Designing an antibody Fv against an aryl carrier domain

The target is an aryl carrier domain-containing protein from Pseudonocardiaceae.

Target sequence: MADELTLEAVREQVAELLYEDPSELTDDEDLIDWGLDSVRIMTLVEQWRKQGVQITFADLAERPTLADWWKVIEPKLG

Starting heavy and light chains, each numbered sequentially: VH: EVTLKESGPALVKPTQTLTLTCTFSGFSSSVKDVRVGWIRQPPGKALEWLANILKKDKKYYNPSLKNRLTISKDTSKNQVVLTMTNMDPVDTATYYCARYSLLKISVWGQGTMVTVSS VL: DIQMTQSPSSLSASVGDRVTITCLASEDIYDILAWYQQKPGKAPKLLIYAASTLESGVPSRFSGSGSGTDYTLTISSLQPEDFATYYCQQLFRLPWTFGGGTKVEIK

The predicted pose of the binder on its target:
Amino acid sequence: MADELTLEAVREQVAELLYEDPSELTDDEDLIDWGLDSVRIMTLVEQWRKQGVQITFADLAERPTLADWWKVIEPKLG
Amino acid sequence: EVTLKESGPALVKPTQTLTLTCTFSGFSSSVKDVRVGWIRQPPGKALEWLANILKKDKKYYNPSLKNRLTISKDTSKNQVVLTMTNMDPVDTATYYCARYSLLKISVWGQGTMVTVSS
Amino acid sequence: DIQMTQSPSSLSASVGDRVTITCLASEDIYDILAWYQQKPGKAPKLLIYAASTLESGVPSRFSGSGSGTDYTLTISSLQPEDFATYYCQQLFRLPWTFGGGTKVEIK
Repeated sequence: MADELTLEAVREQVAELLYEDPSELTDDEDLIDWGLDSVRIMTLVEQWRKQGVQITFADLAERPTLADWWKVIEPKLG
Repeated sequence: EVTLKESGPALVKPTQTLTLTCTFSGFSSSVKDVRVGWIRQPPGKALEWLANILKKDKKYYNPSLKNRLTISKDTSKNQVVLTMTNMDPVDTATYYCARYSLLKISVWGQGTMVTVSS
Repeated sequence: DIQMTQSPSSLSASVGDRVTITCLASEDIYDILAWYQQKPGKAPKLLIYAASTLESGVPSRFSGSGSGTDYTLTISSLQPEDFATYYCQQLFRLPWTFGGGTKVEIK
């Protein structure tokens, strides 16, 4: 069951994958600095695609921050 | 314009511990804010990844080296330090420190040659 | 671990020739592949990342292609300064692994 995906839900999912507190992740920090890798990004892409968000690995990989990700995700929610 | 430079001994005897340092220079050169990897290359052979250290002090090591490696940051000297125990002649190589991102290793140090022999 | 098999191990070509180098991954790496050029006594230099994206400042005669497990580096018109050894690298999964290299010699 997926409620509408929000920036806070994205933050929580990312924090869970990184074993970090969501409150520690700022919108503009490069997530690689927190241990994000390509396998974890693929996990998120697959999860969000199952929720109907038409997102690709390429959309997320070049600028891996929560803010830049949300700019890509939000228009694709509806 | 960020540059990296490796330093350490050129010659190490078998069984000794190798300590290498990676020093940063450039506008944005605080070691606490950087991601660094170490890669080595035996003469005439392929590159081999050794270890990574991240901004938040997470560390990853090549499992083939069986805990011989330790990577750390020395913020007082603005350096990343790699230590490798129980050196053997097969560990003779050029050792590089490098900056990396998700998709690439973008900046390489010039490399330092380490020879392991008696 | 993901093994990277690079071929050929060496080649000779003339200035102006089109050169292709291939890299095979033992499993899908989702285009997370980089190509490096290394000249004797020097550190590797990044040419291409994400399989096909040209690094800033790299001449346009270099291009990358491929997907899945099969990747190719192409030099469309070989120049004298292109003699070097070329390496591919996957960055999808640790440990990062490199191809064995391709030495390109100018006739």

Every structure and binding outcome described here comes from computation, and none has been measured in an experiment.

1. The starting design is our first reference, and the first variant carries light Y30->V, in CDR-L1. The tyrosine rests against M42, on a helix of the target. Predicted binding is essentially unchanged, so the reference stays. Valine still reaches target M42, which suggests that a small nonpolar side chain can supply this contact about as well as a large aromatic one.

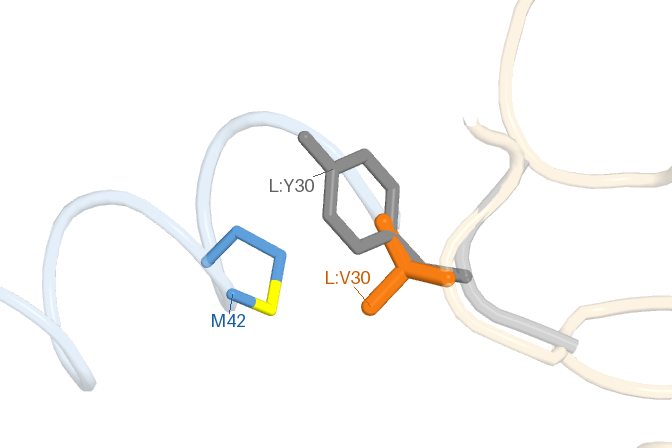
Light Y30->V beside target M42, with the old side chain in gray, the new one in orange and the target residue in blue. Each close-up shows one of several predicted models, with close polar atoms joined by dashes; the text follows the consensus of the predictions, so the two can differ.

2. Next comes heavy R35->K, in CDR-H1. The arginine forms salt bridges with target D30 and D33 and lies against target I32. The variant scores about level with the reference and is not kept. Lysine retains target D30 and I32 but gives up target D33, which now pairs with heavy K55. An amine is less able than a guanidinium group to span neighboring carboxylates, but another positive residue appears to make up the difference.

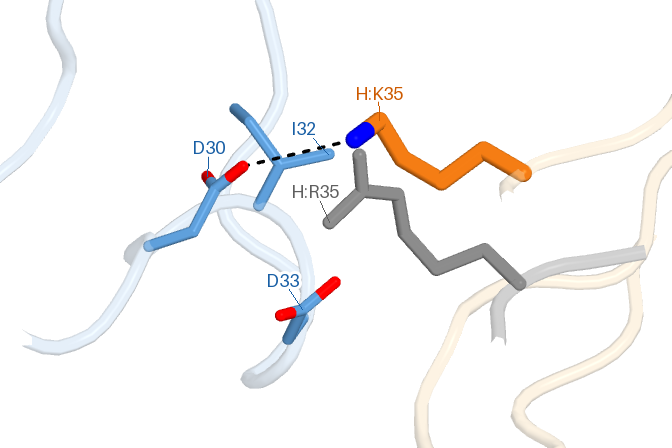
Heavy R35->K with target D30, I32 and D33.

3. Heavy L102->T changes a CDR-H3 leucine that nestles among target I32, D37, I41 and A61. Predicted binding is weaker, and leucine stays. The variant cannot be placed reliably on the target, so we cannot say what threonine touches. It is shorter and more polar than leucine, and probably fills this largely hydrophobic site less well.

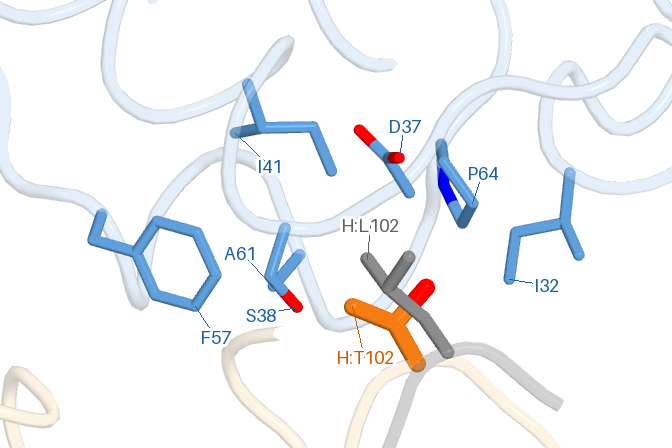
Heavy L102->T among target I32, D37, S38, I41, F57, A61 and P64.

4. In CDR-H2, heavy K55->R replaces a lysine that leans on target D33. There is little change in predicted binding, and the reference stands. Arginine keeps that packing, forms salt bridges with target D30 and D33, and adds a backbone hydrogen bond to target D33. Extra polar contacts need not bring a net gain. Heavy R35 already pairs with these aspartates in the reference, and a further charge may only just repay the cost of shedding its water.

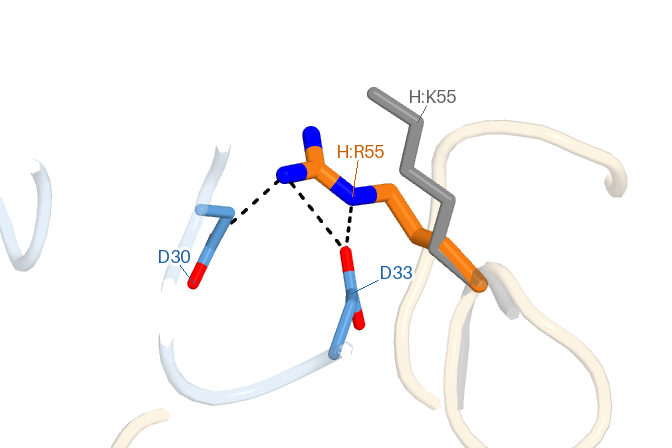
Heavy K55->R near target D30 and D33, with the old binder superimposed on the new pose.

5. Light F92->L alters CDR-L3, where the phenylalanine covers S38, V39 and M42 on a target helix. This variant scores below the reference and is dropped. Leucine only grazes target S38 and no longer engages target V39 or M42. Hydrophobicity alone seems insufficient here, and the reach and broad face of the ring probably matter.

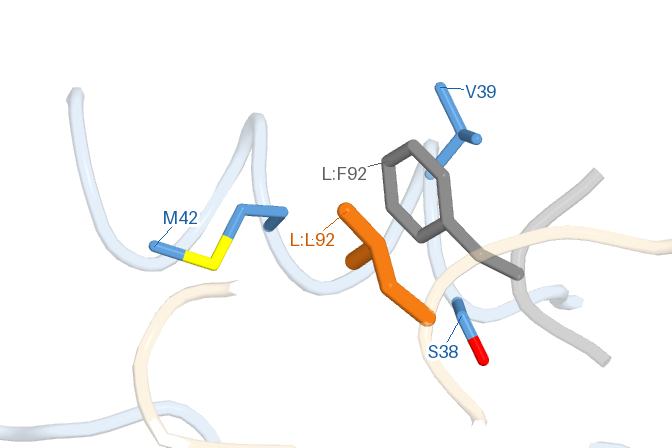
Light F92->L with target S38, V39 and M42.

6. The adjacent position receives light R93->W. In the reference, this arginine lies against target V39. Predicted binding is reduced, so arginine is retained. No dependable bound arrangement emerges, which leaves the cause uncertain. One possibility is that the site suits a polar side chain better than a bulky, mostly nonpolar indole, even with a valine as its neighbor.

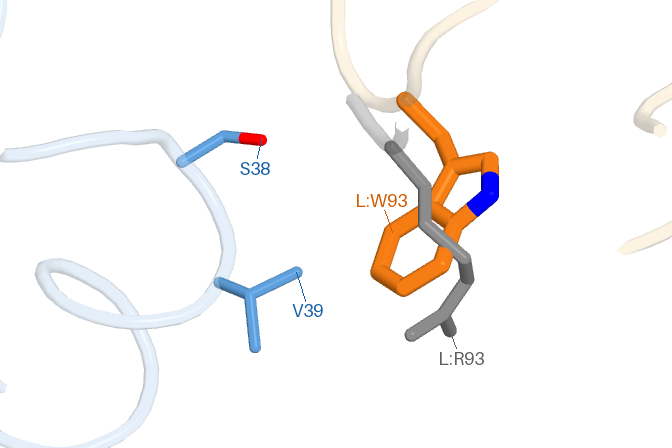
Light R93->W beside target S38 and V39.

7. Light F92->D puts an acid in place of the ring that covers target S38, V39 and M42. Predicted binding is much weaker, and the mutation is discarded. The modelled complex is too uncertain for its contacts to be read. Aspartate probably loses the ring's packing, as leucine does, and also brings a charge to a mostly nonpolar patch, which would account for the larger penalty.

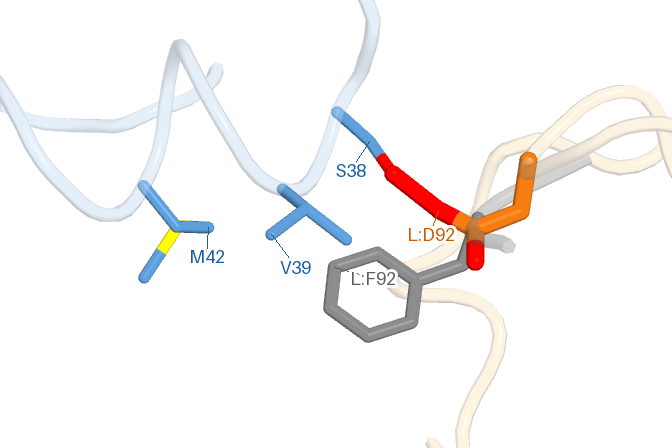
Light F92->D with target S38, V39 and M42.

8. Heavy Y60->F removes the hydroxyl from a CDR-H2 tyrosine that just brushes target G35. The variant and the reference score about the same, and the reference is kept. Phenylalanine makes no persistent contact with the target, while elsewhere heavy K55 gains a salt bridge with target D33. Heavy position 60 appears to sit at the rim of the interface, where the hydroxyl contributes little.

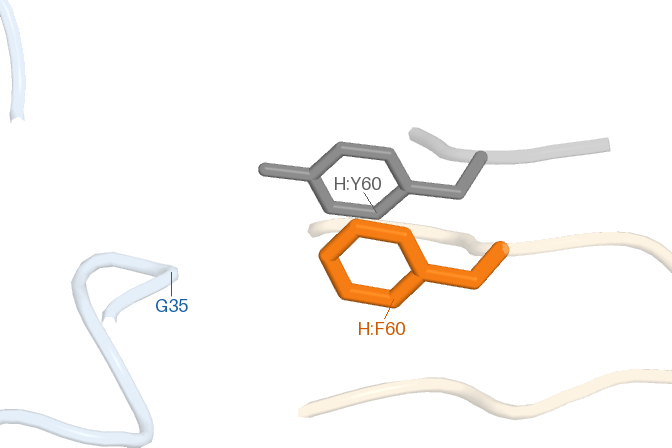
Heavy Y60->F near target G35.

9. Heavy K55->P exchanges the CDR-H2 lysine resting on target D33 for proline. Predicted binding is stronger, and this variant becomes the reference. Proline still touches target D33, and heavy L102 gains a contact with target S38. The position evidently does not require a positive charge. Because proline restricts the backbone, a reasonable inference is that it holds CDR-H2 in a shape that seats the binder better.

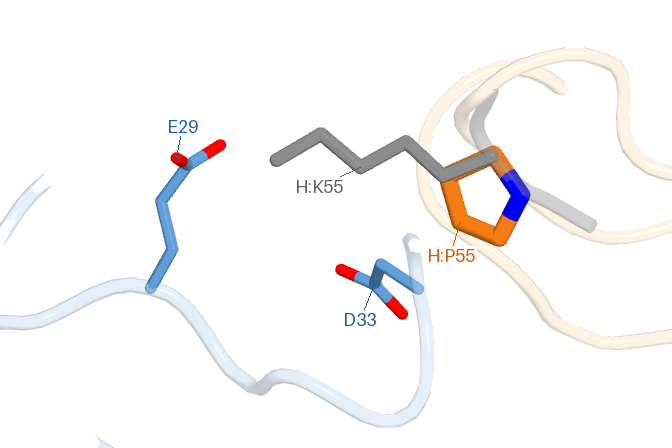
Heavy K55->P with target E29 and D33.

10. With heavy P55 in place, light I32->V shortens a CDR-L1 side chain that contacts F57 on a target helix. The variant scores above the reference and replaces it. Valine contacts the same target F57, so the contacts do not explain the gain. Perhaps having one carbon fewer lets the loop settle more comfortably against the ring, while the side chain stays nonpolar and beta-branched.

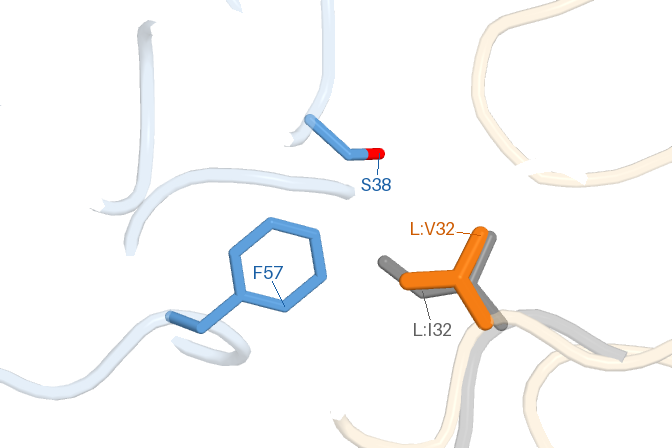
Light I32->V with target S38 and F57.

11. Light R93->D reverses the charge of the CDR-L3 residue lying against target V39. Predicted binding is about unchanged, and the mutation is not carried forward. Aspartate still touches target V39 but sits close to the like charge of target D37. Meanwhile, light F92 gains a backbone-to-backbone hydrogen bond with target V39. The repulsion and the new bond may offset each other, and the positive charge of arginine does not seem essential.

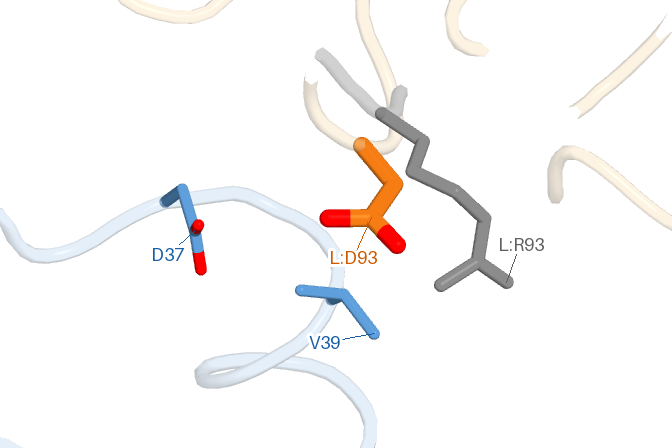
Light R93->D with target D37 and V39.

12. At the same position, light R93->L substitutes a hydrophobic side chain for the arginine touching target V39. The result is weaker predicted binding, so the reference holds. Leucine maintains the contact with target V39, but heavy K58 loses its packing against target W34, and heavy L102 loses target S38 and I41. These losses on the other chain suggest that the whole Fv shifts. Taken with the tryptophan and aspartate variants, this points to a preference for a polar residue at light position 93.

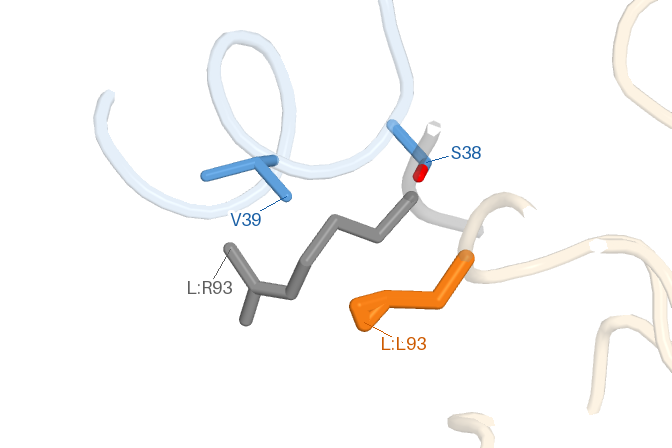
Light R93->L beside target S38 and V39.

13. Heavy P55->Y places an aromatic side chain where proline meets target D33. Predicted binding is reduced, and proline stays. Tyrosine also meets target D33, but contacts rearrange elsewhere. Heavy K58 picks up target G35, heavy L102 reaches target P64, and light Y49 forms a hydrogen bond with target E62. In exchange, heavy K58 loses its salt bridge with target E20, and heavy L102 loses target S38. Releasing the proline constraint probably changes how the binder sits, and the new contacts do not appear to compensate.

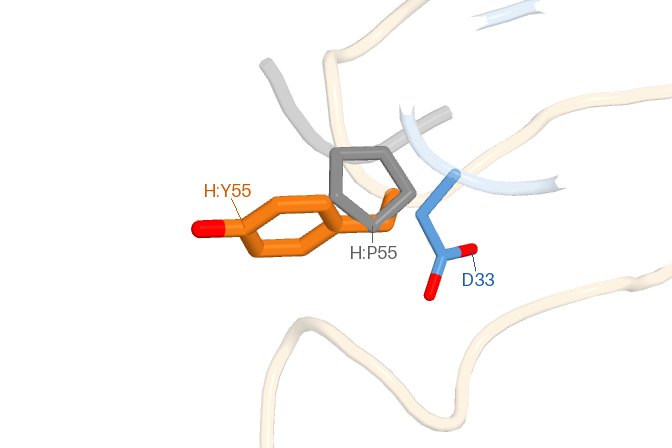
Heavy P55->Y beside target D33.

14. Heavy Y60->Q swaps the ring that skims target G35 for a flexible amide. Predicted binding holds roughly steady, and the reference keeps its tyrosine. Glutamine makes the same marginal contact with target G35. Since tyrosine, phenylalanine and glutamine all fare alike, this position probably bears little of the load.

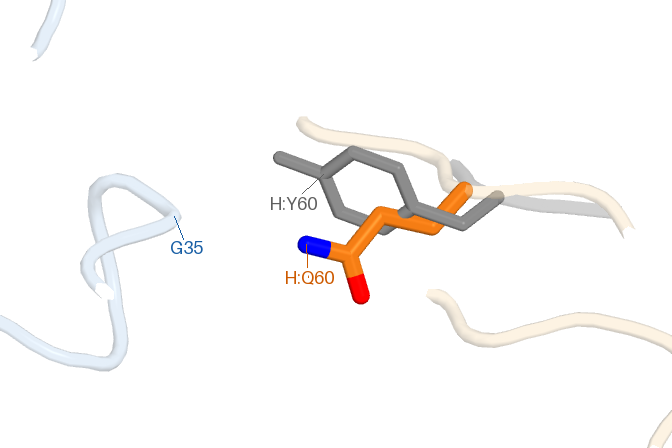
Heavy Y60->Q near target G35.

15. Heavy P55->R introduces a positive charge where proline rests on target D33. The variant scores below the reference and is set aside. Arginine packs against target D33 without the salt bridges it makes in variant 4. Heavy K58 gains a hydrogen bond to the backbone of target W34, but the reference's salt bridge from heavy K56 to target E29 is lost, as is the contact of heavy L103 with target F57. The outcome agrees with the earlier comparisons, in which arginine matches lysine and proline scores above lysine. Loop shape seems to count for more than charge here.

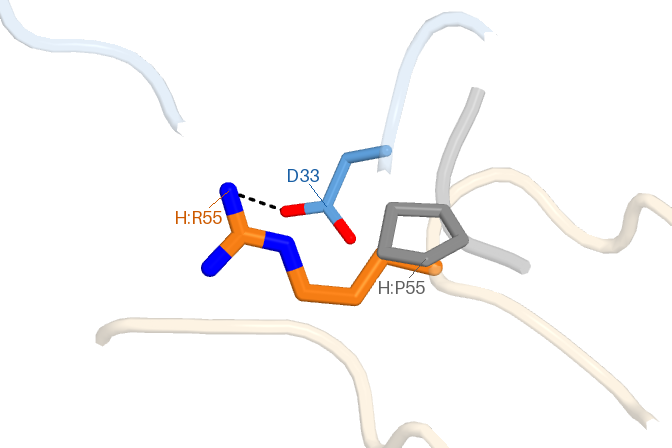
Heavy P55->R beside target D33.

16. Heavy L102->Q changes the CDR-H3 leucine, which now contacts target I32, D37, S38, I41 and A61. Predicted binding is sharply reduced, and leucine is retained. Glutamine keeps target I32, D37 and I41 and forms a hydrogen bond to the backbone of target L36, but it loses target S38 and A61. Next to it, heavy L103 leaves target F57 and touches target E62. The hydrogen bond probably cannot pay for burying an amide among nonpolar side chains. As with threonine, a polar residue appears ill suited to this site.

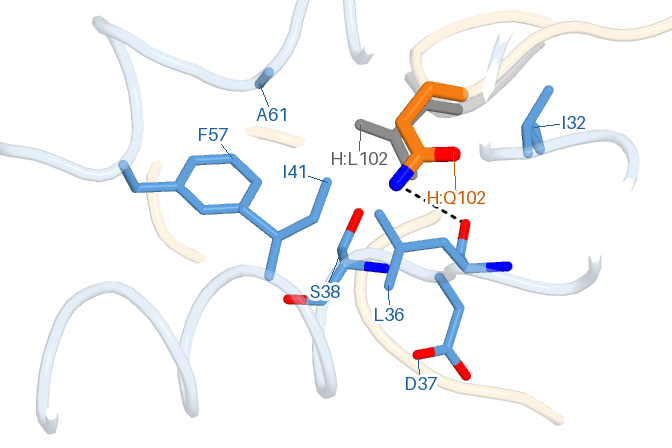
Heavy L102->Q among target I32, L36, D37, S38, I41, F57 and A61.

17. Light Y30->V is now made in a reference that carries heavy P55 and light V32. As before, the tyrosine lies against target M42. Predicted binding is improved, and the variant becomes the reference. Valine keeps target M42 and also reaches target F57, which it does not do in variant 1. The smaller light V32 may let CDR-L1 approach that ring differently, although heavy P55 is also new and no variant separates their influence. The value of a mutation can depend on the sequence around it.

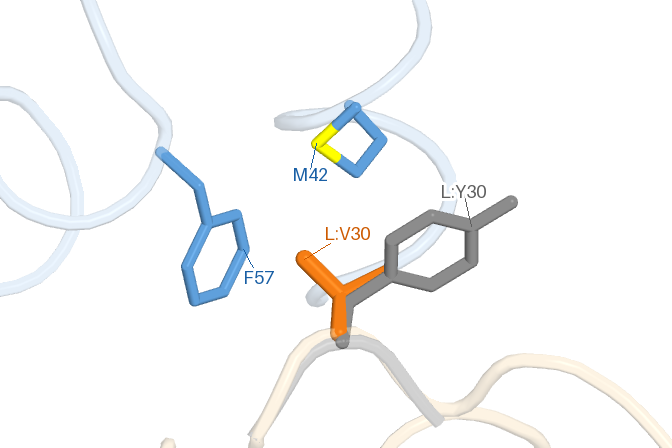
Light Y30->V with target M42 and F57.

The best design overall is variant 17, which combines heavy K55->P, light I32->V and light Y30->V. Its predicted binding is far stronger than that of the starting design, and its interface is modelled with confidence.

Final heavy and light chains: VH: EVTLKESGPALVKPTQTLTLTCTFSGFSSSVKDVRVGWIRQPPGKALEWLANILPKDKKYYNPSLKNRLTISKDTSKNQVVLTMTNMDPVDTATYYCARYSLLKISVWGQGTMVTVSS VL: DIQMTQSPSSLSASVGDRVTITCLASEDIVDVLAWYQQKPGKAPKLLIYAASTLESGVPSRFSGSGSGTDYTLTISSLQPEDFATYYCQQLFRLPWTFGGGTKVEIK

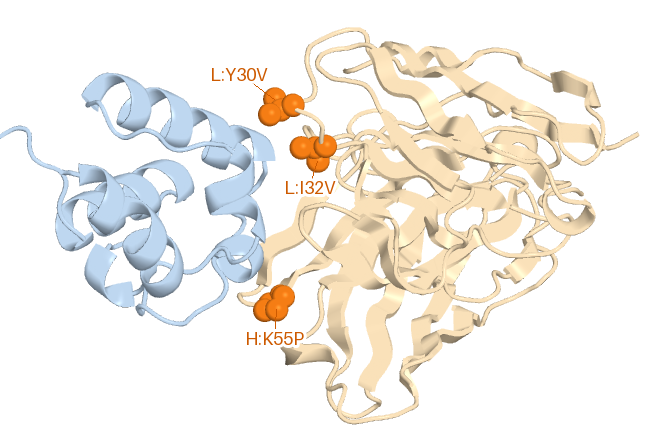
The whole final complex, with the target in pale blue, the binder in pale orange and the side chains that differ from the start as orange spheres.

What does this target want from a binder? The predictions favor a hydrophobic center fitted against its helices. Heavy L102 sits among target I32, D37, S38, I41 and A61, and light F92 covers target S38, V39 and M42. Of the residues tried, leucine suits the first position best and aromatic phenylalanine the second. Beside them, small nonpolar side chains are favored in CDR-L1: light V32 meets target F57, and light V30, in the final background, meets both target M42 and F57. Heavy L103 also rests on target F57.

Around this center, the modelled interface pairs positive side chains with the target's acids. Heavy R35 bridges target D30 and D33, and lysine is tolerated in its place. Heavy K56 pairs with target E29 and heavy K58 with target E20, and both lie against target W34, although no variant tests either lysine directly. At heavy position 55 the predictions favor proline, probably for the shape it gives the loop. Light position 93 accepts a side chain of either charge, and heavy position 60 is indifferent to the substitutions tried.

The predictions argue against polar residues at heavy position 102, a smaller or charged replacement for light F92, large hydrophobic residues at light position 93, and trading heavy P55 for a basic or aromatic side chain. Across these variants, they reward close nonpolar fit more consistently than added salt bridges or hydrogen bonds.